Editing a nanobody against a bacterial monooxygenase

Our target is the antibiotic biosynthesis monooxygenase from Zongyanglinia marina: MFPAHIVHVTLTPDPAQLATFHTAMEGVRASLPQVSGCEGVRVLRTEGPTPHYILVEDWQSQIQHQAHLDALIASGEWTKLESMLSQPPQSWVLSKV

Our starting binder is a nanobody of 116 residues: EVQLVESGGGLVQAGGSLRLFCAASGFTVSGKHMAWLRQAPGKRREWVALINKDDGTFYADSVKDRFTISRDNAKNTVSLQMNSLKPEDTAIYFCARIRSISDRLWGQGTQVTVSS

Let's look at the site, numbering each chain sequentially, with no antibody scheme. Most of it is a largely helical stretch of the target from Q66 to S83, with a neighboring patch formed by V9, P89, Q90 and S91. The nanobody's CDR1 and CDR2 lie along target residues D70 to G76, its framework residues R44 and W47 sit between target T79 and S86, and CDR3 spans the helices and the neighboring patch.

Every structure you will hear about is computed, and every outcome is a judgment of predicted interface quality that no experiment has checked. Each candidate is an edited version of the best design so far, which I call the parent, and is compared with it.

Candidate 1. We begin with F58H and S100I. In CDR2, F58 rests against the target's S75 and G76, while S100 in CDR3 only grazes target Q66, L69 and I73. The pair is predicted to impair binding, and no reliable pose emerges. Histidine may be too polar to replace the phenyl ring, or isoleucine may crowd the helix. We cannot tell which.

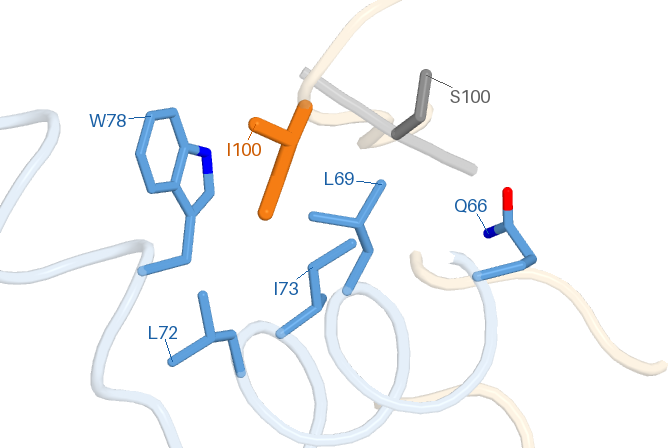
S100I near target Q66, L69, I73 and W78, with the old side chain in gray, the new one in orange and the target's residues in blue. These views use one predicted model apiece and draw its polar contacts as dashes; only those that persist from model to model count as bonds in the text.

Candidate 2. Here we have H33N with S100T. H33, in CDR1, hydrogen-bonds to the target's D70 and lies against its I73 and A74; S100 makes only glancing contact. This candidate underperforms badly in silico and cannot be placed with confidence. Asparagine can still donate a hydrogen bond but lacks the ring's packing surface, a plausible cost, though the threonine could also contribute.

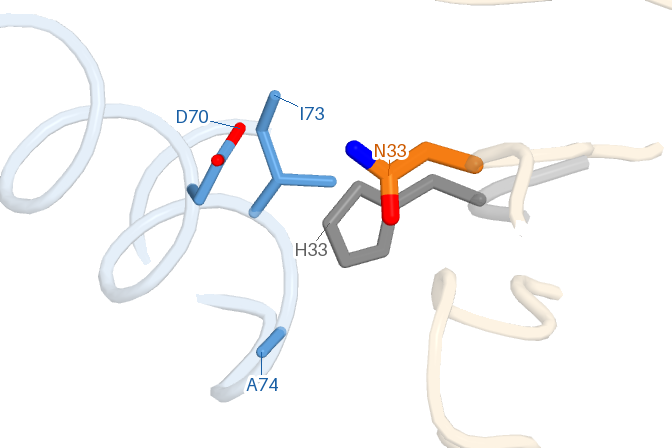
H33N beside target D70, I73 and A74.

Candidate 3. Now consider F58N with R104I. F58 covers target S75 and G76, and R104, in CDR3, forms a salt bridge with target E82. The combination is computed to be unfavorable, with an uncertain pose. It removes an aromatic surface at one position and a positive charge at another, and either loss might matter.

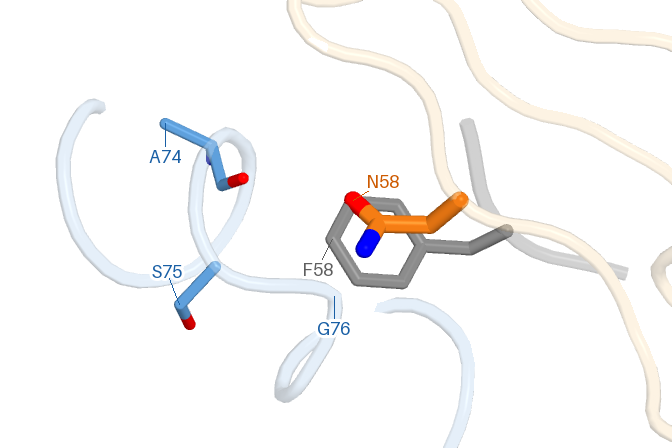
F58N next to target A74, S75 and G76.

Candidate 4. This one combines S100R and R104I, replacing the serine that brushes the target helix and the arginine paired with target E82. The edits are predicted to destabilize the complex, and the binding geometry is unresolved. The loop keeps its net charge, but an arginine at 100 presumably cannot do the same job as one at 104.

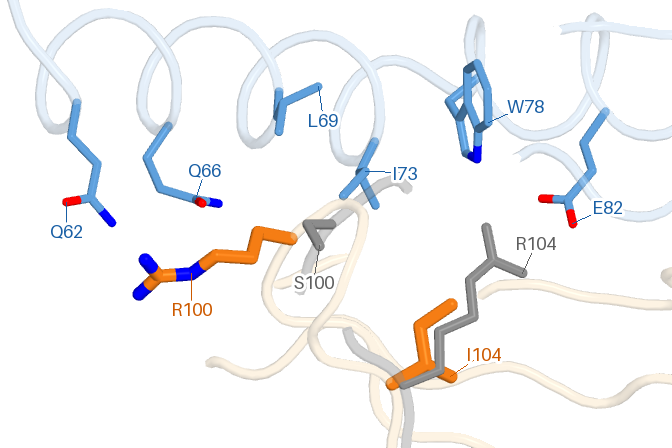
R104I and S100R, with the variant laid onto the parent's pose, among target Q66, L69, I73, W78 and E82.

Candidate 5. I98T changes a CDR3 residue that leans on the target's I73. The result underperforms the parent in silico, without a dependable pose. Threonine keeps the branched shape but is shorter and carries a hydroxyl, so the likely cost is a poorer hydrophobic contact with that target isoleucine.

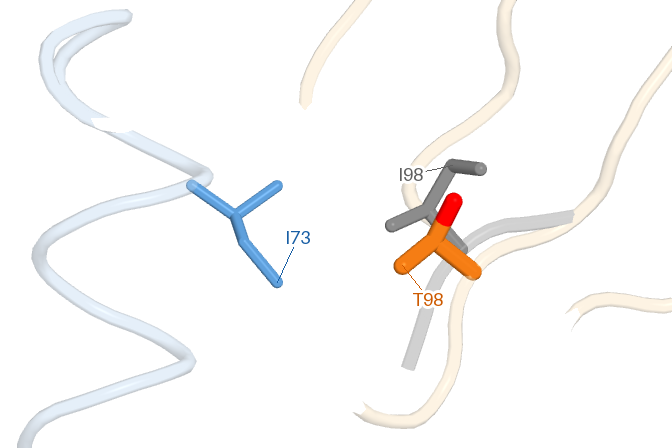
I98T near target I73, with the variant laid onto the parent's pose.

Candidate 6. Next we take R104I alone, at the salt bridge to target E82. It is predicted to impair binding severely, and the nanobody finds no convincing placement. A short, purely hydrocarbon side chain probably leaves the target's polar groups here without a partner. This edit could account for candidates 3 and 4, although both lost less ground, so their companion edits remain hard to judge.

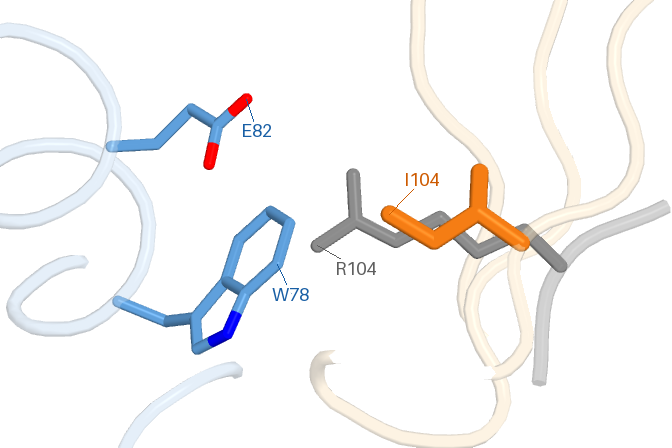
R104I facing target W78 and E82.

Candidate 7. S102T adds a methyl group to the CDR3 serine that hydrogen-bonds to the target's S91. The edit is predicted to improve binding, and this becomes the parent. T102 now nestles against target P89, Q90 and S91. The hydrogen bond is no longer seen, and the binder's I101 gives up its contacts with target L69 and P89. Apparently a snug fit along the strand outweighs those losses.

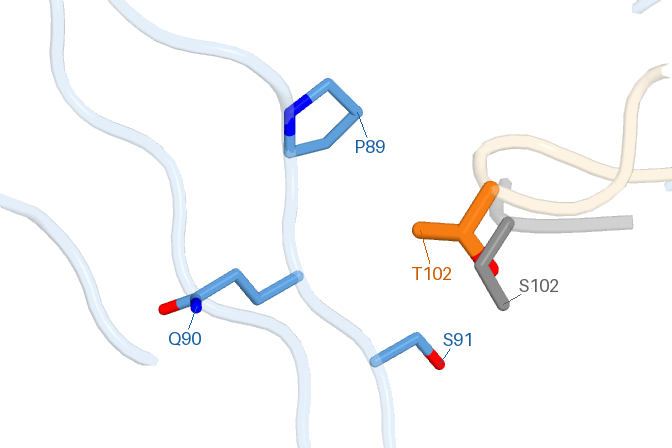
S102T alongside target P89, Q90 and S91.

Candidate 8. We turn to N52D and R99K. N52, in CDR2, touches the target's A74 and hydrogen-bonds to its backbone; R99, in CDR3, uses its own backbone to bond to target Q66. Together the edits are computed to be strongly unfavorable, leaving the pose in doubt. Lysine retains the backbone groups, whereas aspartate loses the amide donor that could serve a backbone carbonyl. That makes N52D my suspect, though it is never tested alone.

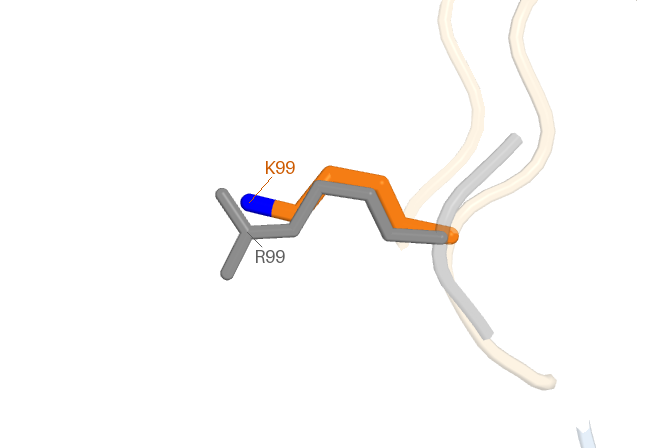
R99K, with no target residue close enough to be drawn.

Candidate 9. The edits are K53P and S100K. In CDR2, K53 lies against the target's D70, and S100 skims target L69 and I73. This pair is predicted to destabilize the complex greatly, and no clear pose survives. Proline removes a positive charge near an aspartate and constrains the loop, while lysine brings length and charge to a hydrophobic spot. Either could be responsible.

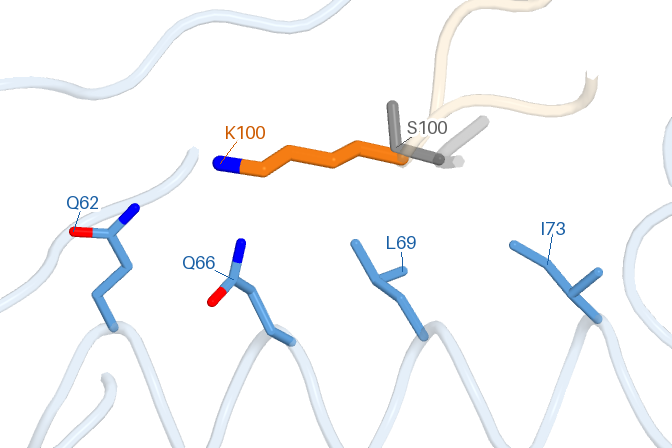
S100K near target Q62, Q66, L69 and I73.

Candidate 10. With R104Y we again replace the arginine that pairs with target E82. This candidate outperforms the parent in silico by a wide margin, so we carry Y104 forward along with T102. The salt bridge gives way to a hydrogen bond with the target's W78. Charge, then, is dispensable here. What arginine and tyrosine share, and isoleucine lacks, is long reach and a polar tip, and the more rigid tyrosine may hold its tip in place better.

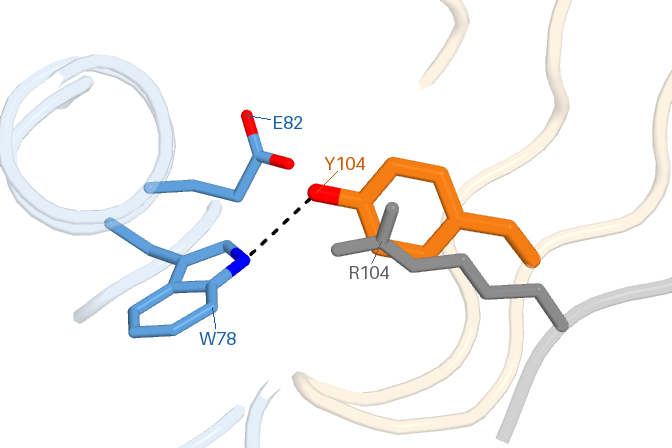
R104Y beside target W78 and E82.

Candidate 11. H33Y puts a larger ring where histidine bonds to target D70 and contacts target I73 and A74. The computed effect is highly unfavorable, and the model cannot settle on a pose. Tyrosine probably places its hydrogen-bonding group too far out. Together with candidate 2, this suggests a position suited to histidine's particular size and shape.

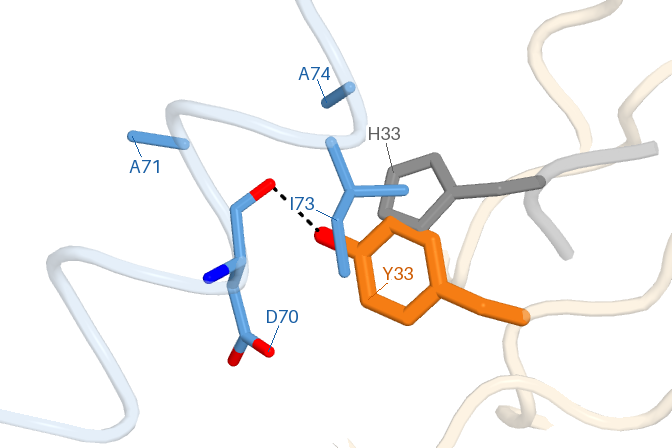
H33Y against target D70, A71, I73 and A74.

Candidate 12. Y104S replaces the tyrosine that hydrogen-bonds to target W78. Predicted binding is much impaired, and the placement becomes unreliable. Serine also has a hydroxyl, but holds it close to the backbone, presumably too far from the tryptophan to be useful.

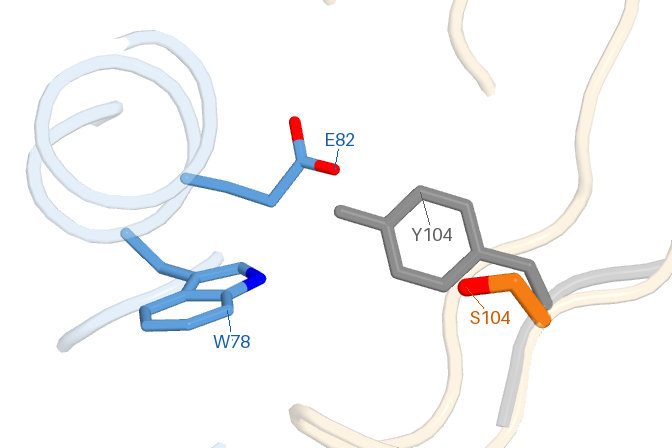
Y104S with target W78 and E82.

Candidate 13. Here H33Y comes with F58Y, altering the histidine at target D70 and the phenylalanine over target S75 and G76. In silico the candidate falls far short of the parent and yields no trustworthy pose. H33Y already did that alone, so we learn little about adding a hydroxyl at 58.

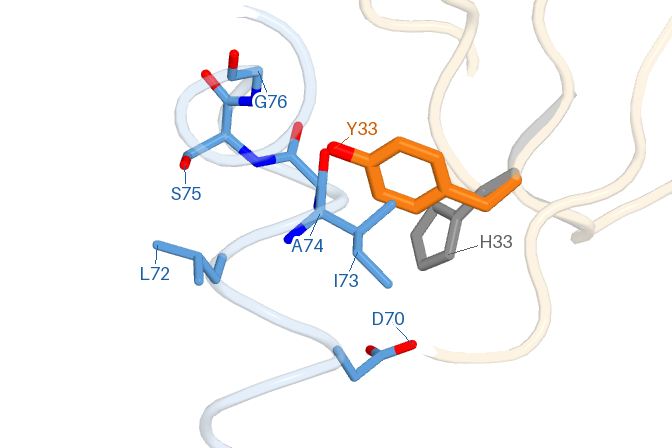
H33Y, with the variant laid onto the parent's pose, near target D70, I73, A74, S75 and G76.

Candidate 14. K53Y swaps out the lysine that lies against target D70. It is predicted to destabilize the complex substantially. The nanobody adopts a different pose, in which Y53 has no consistent contact with the target. I would infer that a flexible, positive side chain beside that aspartate helps maintain the original arrangement, which fits the proline result too.

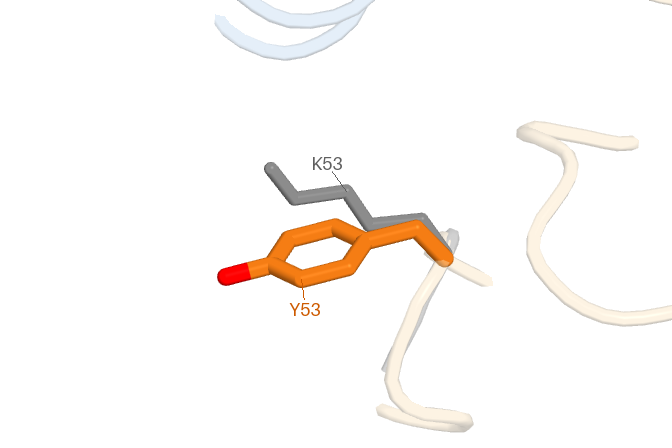
K53Y, with the old binder laid onto the new pose and no target residue close enough to be drawn.

Candidate 15. Now we pair K32E with S100G. K32, in CDR1, has no lasting contact with the target, and S100 just brushes target L69 and I73. The combination is predicted to stabilize the complex, and both edits pass into the new parent. E32 still makes no regular contact, and G100 touches the same residues lightly. Next door, the binder's R99 regains its backbone hydrogen bond to target Q66, which had lapsed along the way. Glycine may let the loop settle, but the charge reversal could also help, and neither edit can claim the credit alone.

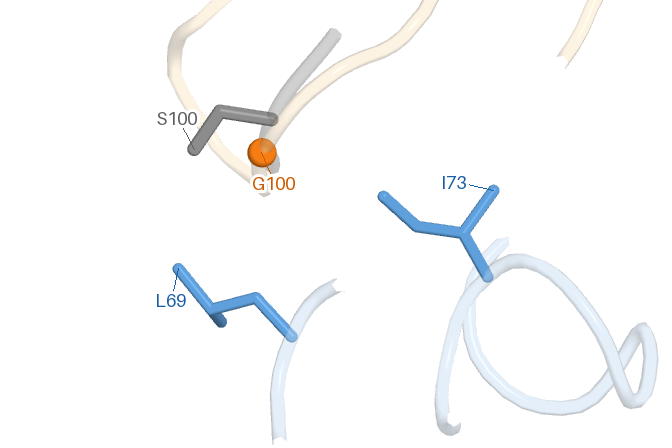
S100G next to target L69 and I73.

Candidate 16. Take F58G and I101N. F58 sits on target S75 and G76, and I101, in CDR3, fits against target V9 and W78. These edits are computed to be very unfavorable, and the pose is indeterminate. One deletes a ring and the other puts an amide into a nonpolar patch, so lost hydrophobic packing at either or both is the likely explanation.

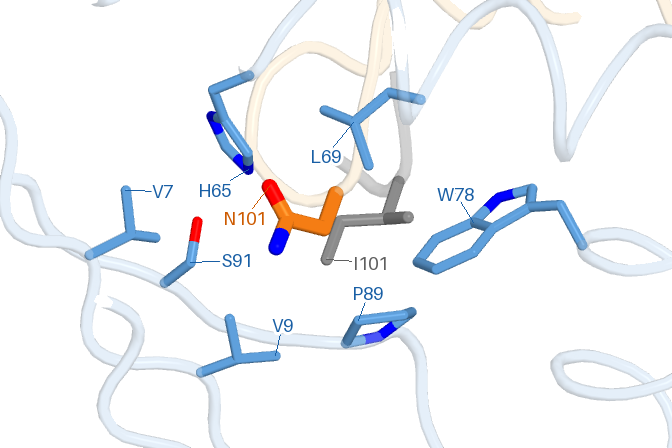
I101N among target V7, V9, L69, W78, P89 and S91.

Candidate 17. T102F introduces an aromatic ring where threonine meets target P89 and Q90. The edit is predicted to impair binding sharply, with no well-defined pose. Since serine is accommodated and threonine does better, the space along this strand probably takes an extra methyl group but not a phenyl ring.

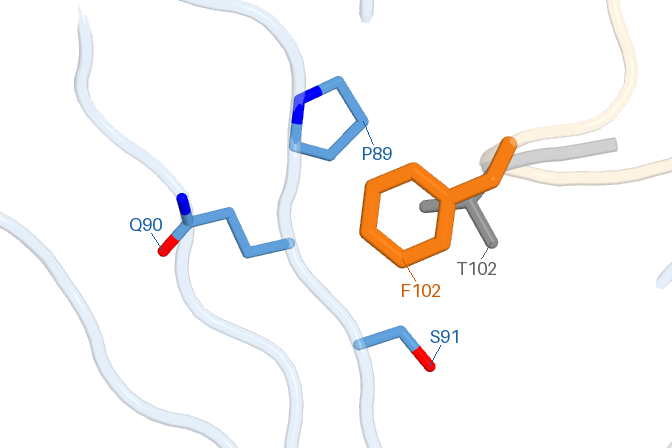
T102F beside target P89, Q90 and S91.

Candidate 18. We try G100I with T102I, changing the glycine near target L69 and I73 and the threonine against target P89 and Q90. The candidate greatly underperforms in silico, and its placement is uncertain. Both edits add bulk to a loop lying close to the target, so crowding is plausible, though we cannot assign it to one position.

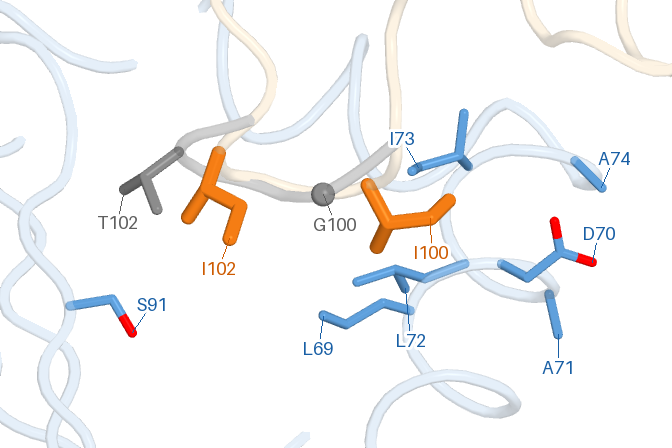
G100I and T102I, with the variant laid onto the parent's pose, near target L69, D70, I73 and S91.

Candidate 19. Y104G removes the side chain that hydrogen-bonds to target W78. A large destabilization of the complex is predicted, and no credible pose is found. Glycine has neither reach nor a polar tip, consistent with what isoleucine and serine suggested about this position.

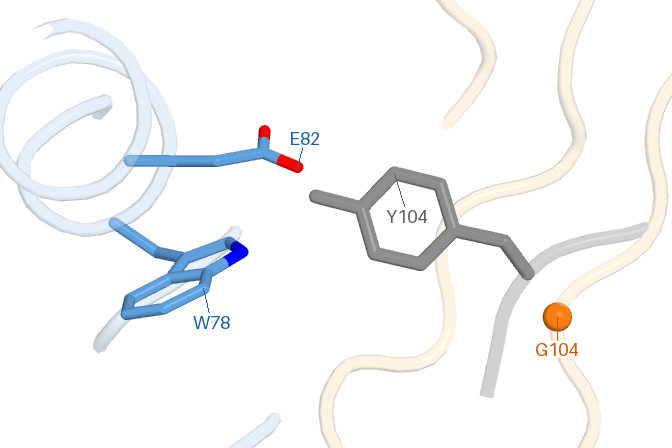
Y104G near target W78 and E82, with the variant laid onto the parent's pose.

The best design overall is candidate 15, which carries K32E, S100G, S102T and R104Y. It far outperforms the starting nanobody in silico, and its interface is predicted with confidence.

Here is its sequence: EVQLVESGGGLVQAGGSLRLFCAASGFTVSGEHMAWLRQAPGKRREWVALINKDDGTFYADSVKDRFTISRDNAKNTVSLQMNSLKPEDTAIYFCARIRGITDYLWGQGTQVTVSS

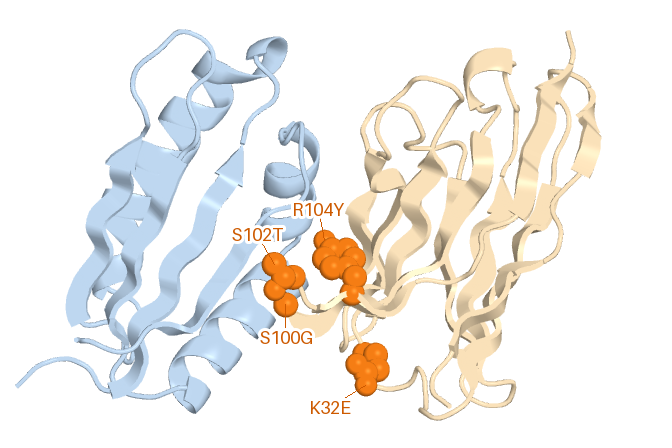
The whole final complex, with the target in pale blue, the binder in pale orange and the side chains that differ from the start as orange spheres.

So what does this target want from a binder? In CDR3, the predictions favor a long side chain with a polar tip at 104, best of all a tyrosine bonding to target W78. They favor a small threonine at 102 against target P89 and Q90, and a hydrophobic isoleucine at 98 on target I73. The isoleucine at 101, on target V9 and W78, and the glycine at 100, beside R99's backbone bond to target Q66, also look worth keeping, though those positions were only edited in pairs.

Along the target's D70 to G76 stretch, the predictions favor the original residues: histidine at 33 and lysine at 53 around target D70 and, less certainly, asparagine at 52 on target A74 and phenylalanine at 58 over target S75 and G76. The framework contributes too, although it was never edited. In the final model, the binder's R44 forms a salt bridge with target D14 and bonds to the backbone of target L85, while its W47 rests on target T79.

The predictions argue against short side chains at 104, a large ring at 102, tyrosine at 33 or 53, a small polar residue at 98 and, tentatively, anything larger than serine at 100. What they favor is a compact CDR3 tip that fits closely to the target, with one long polar reach toward its W78.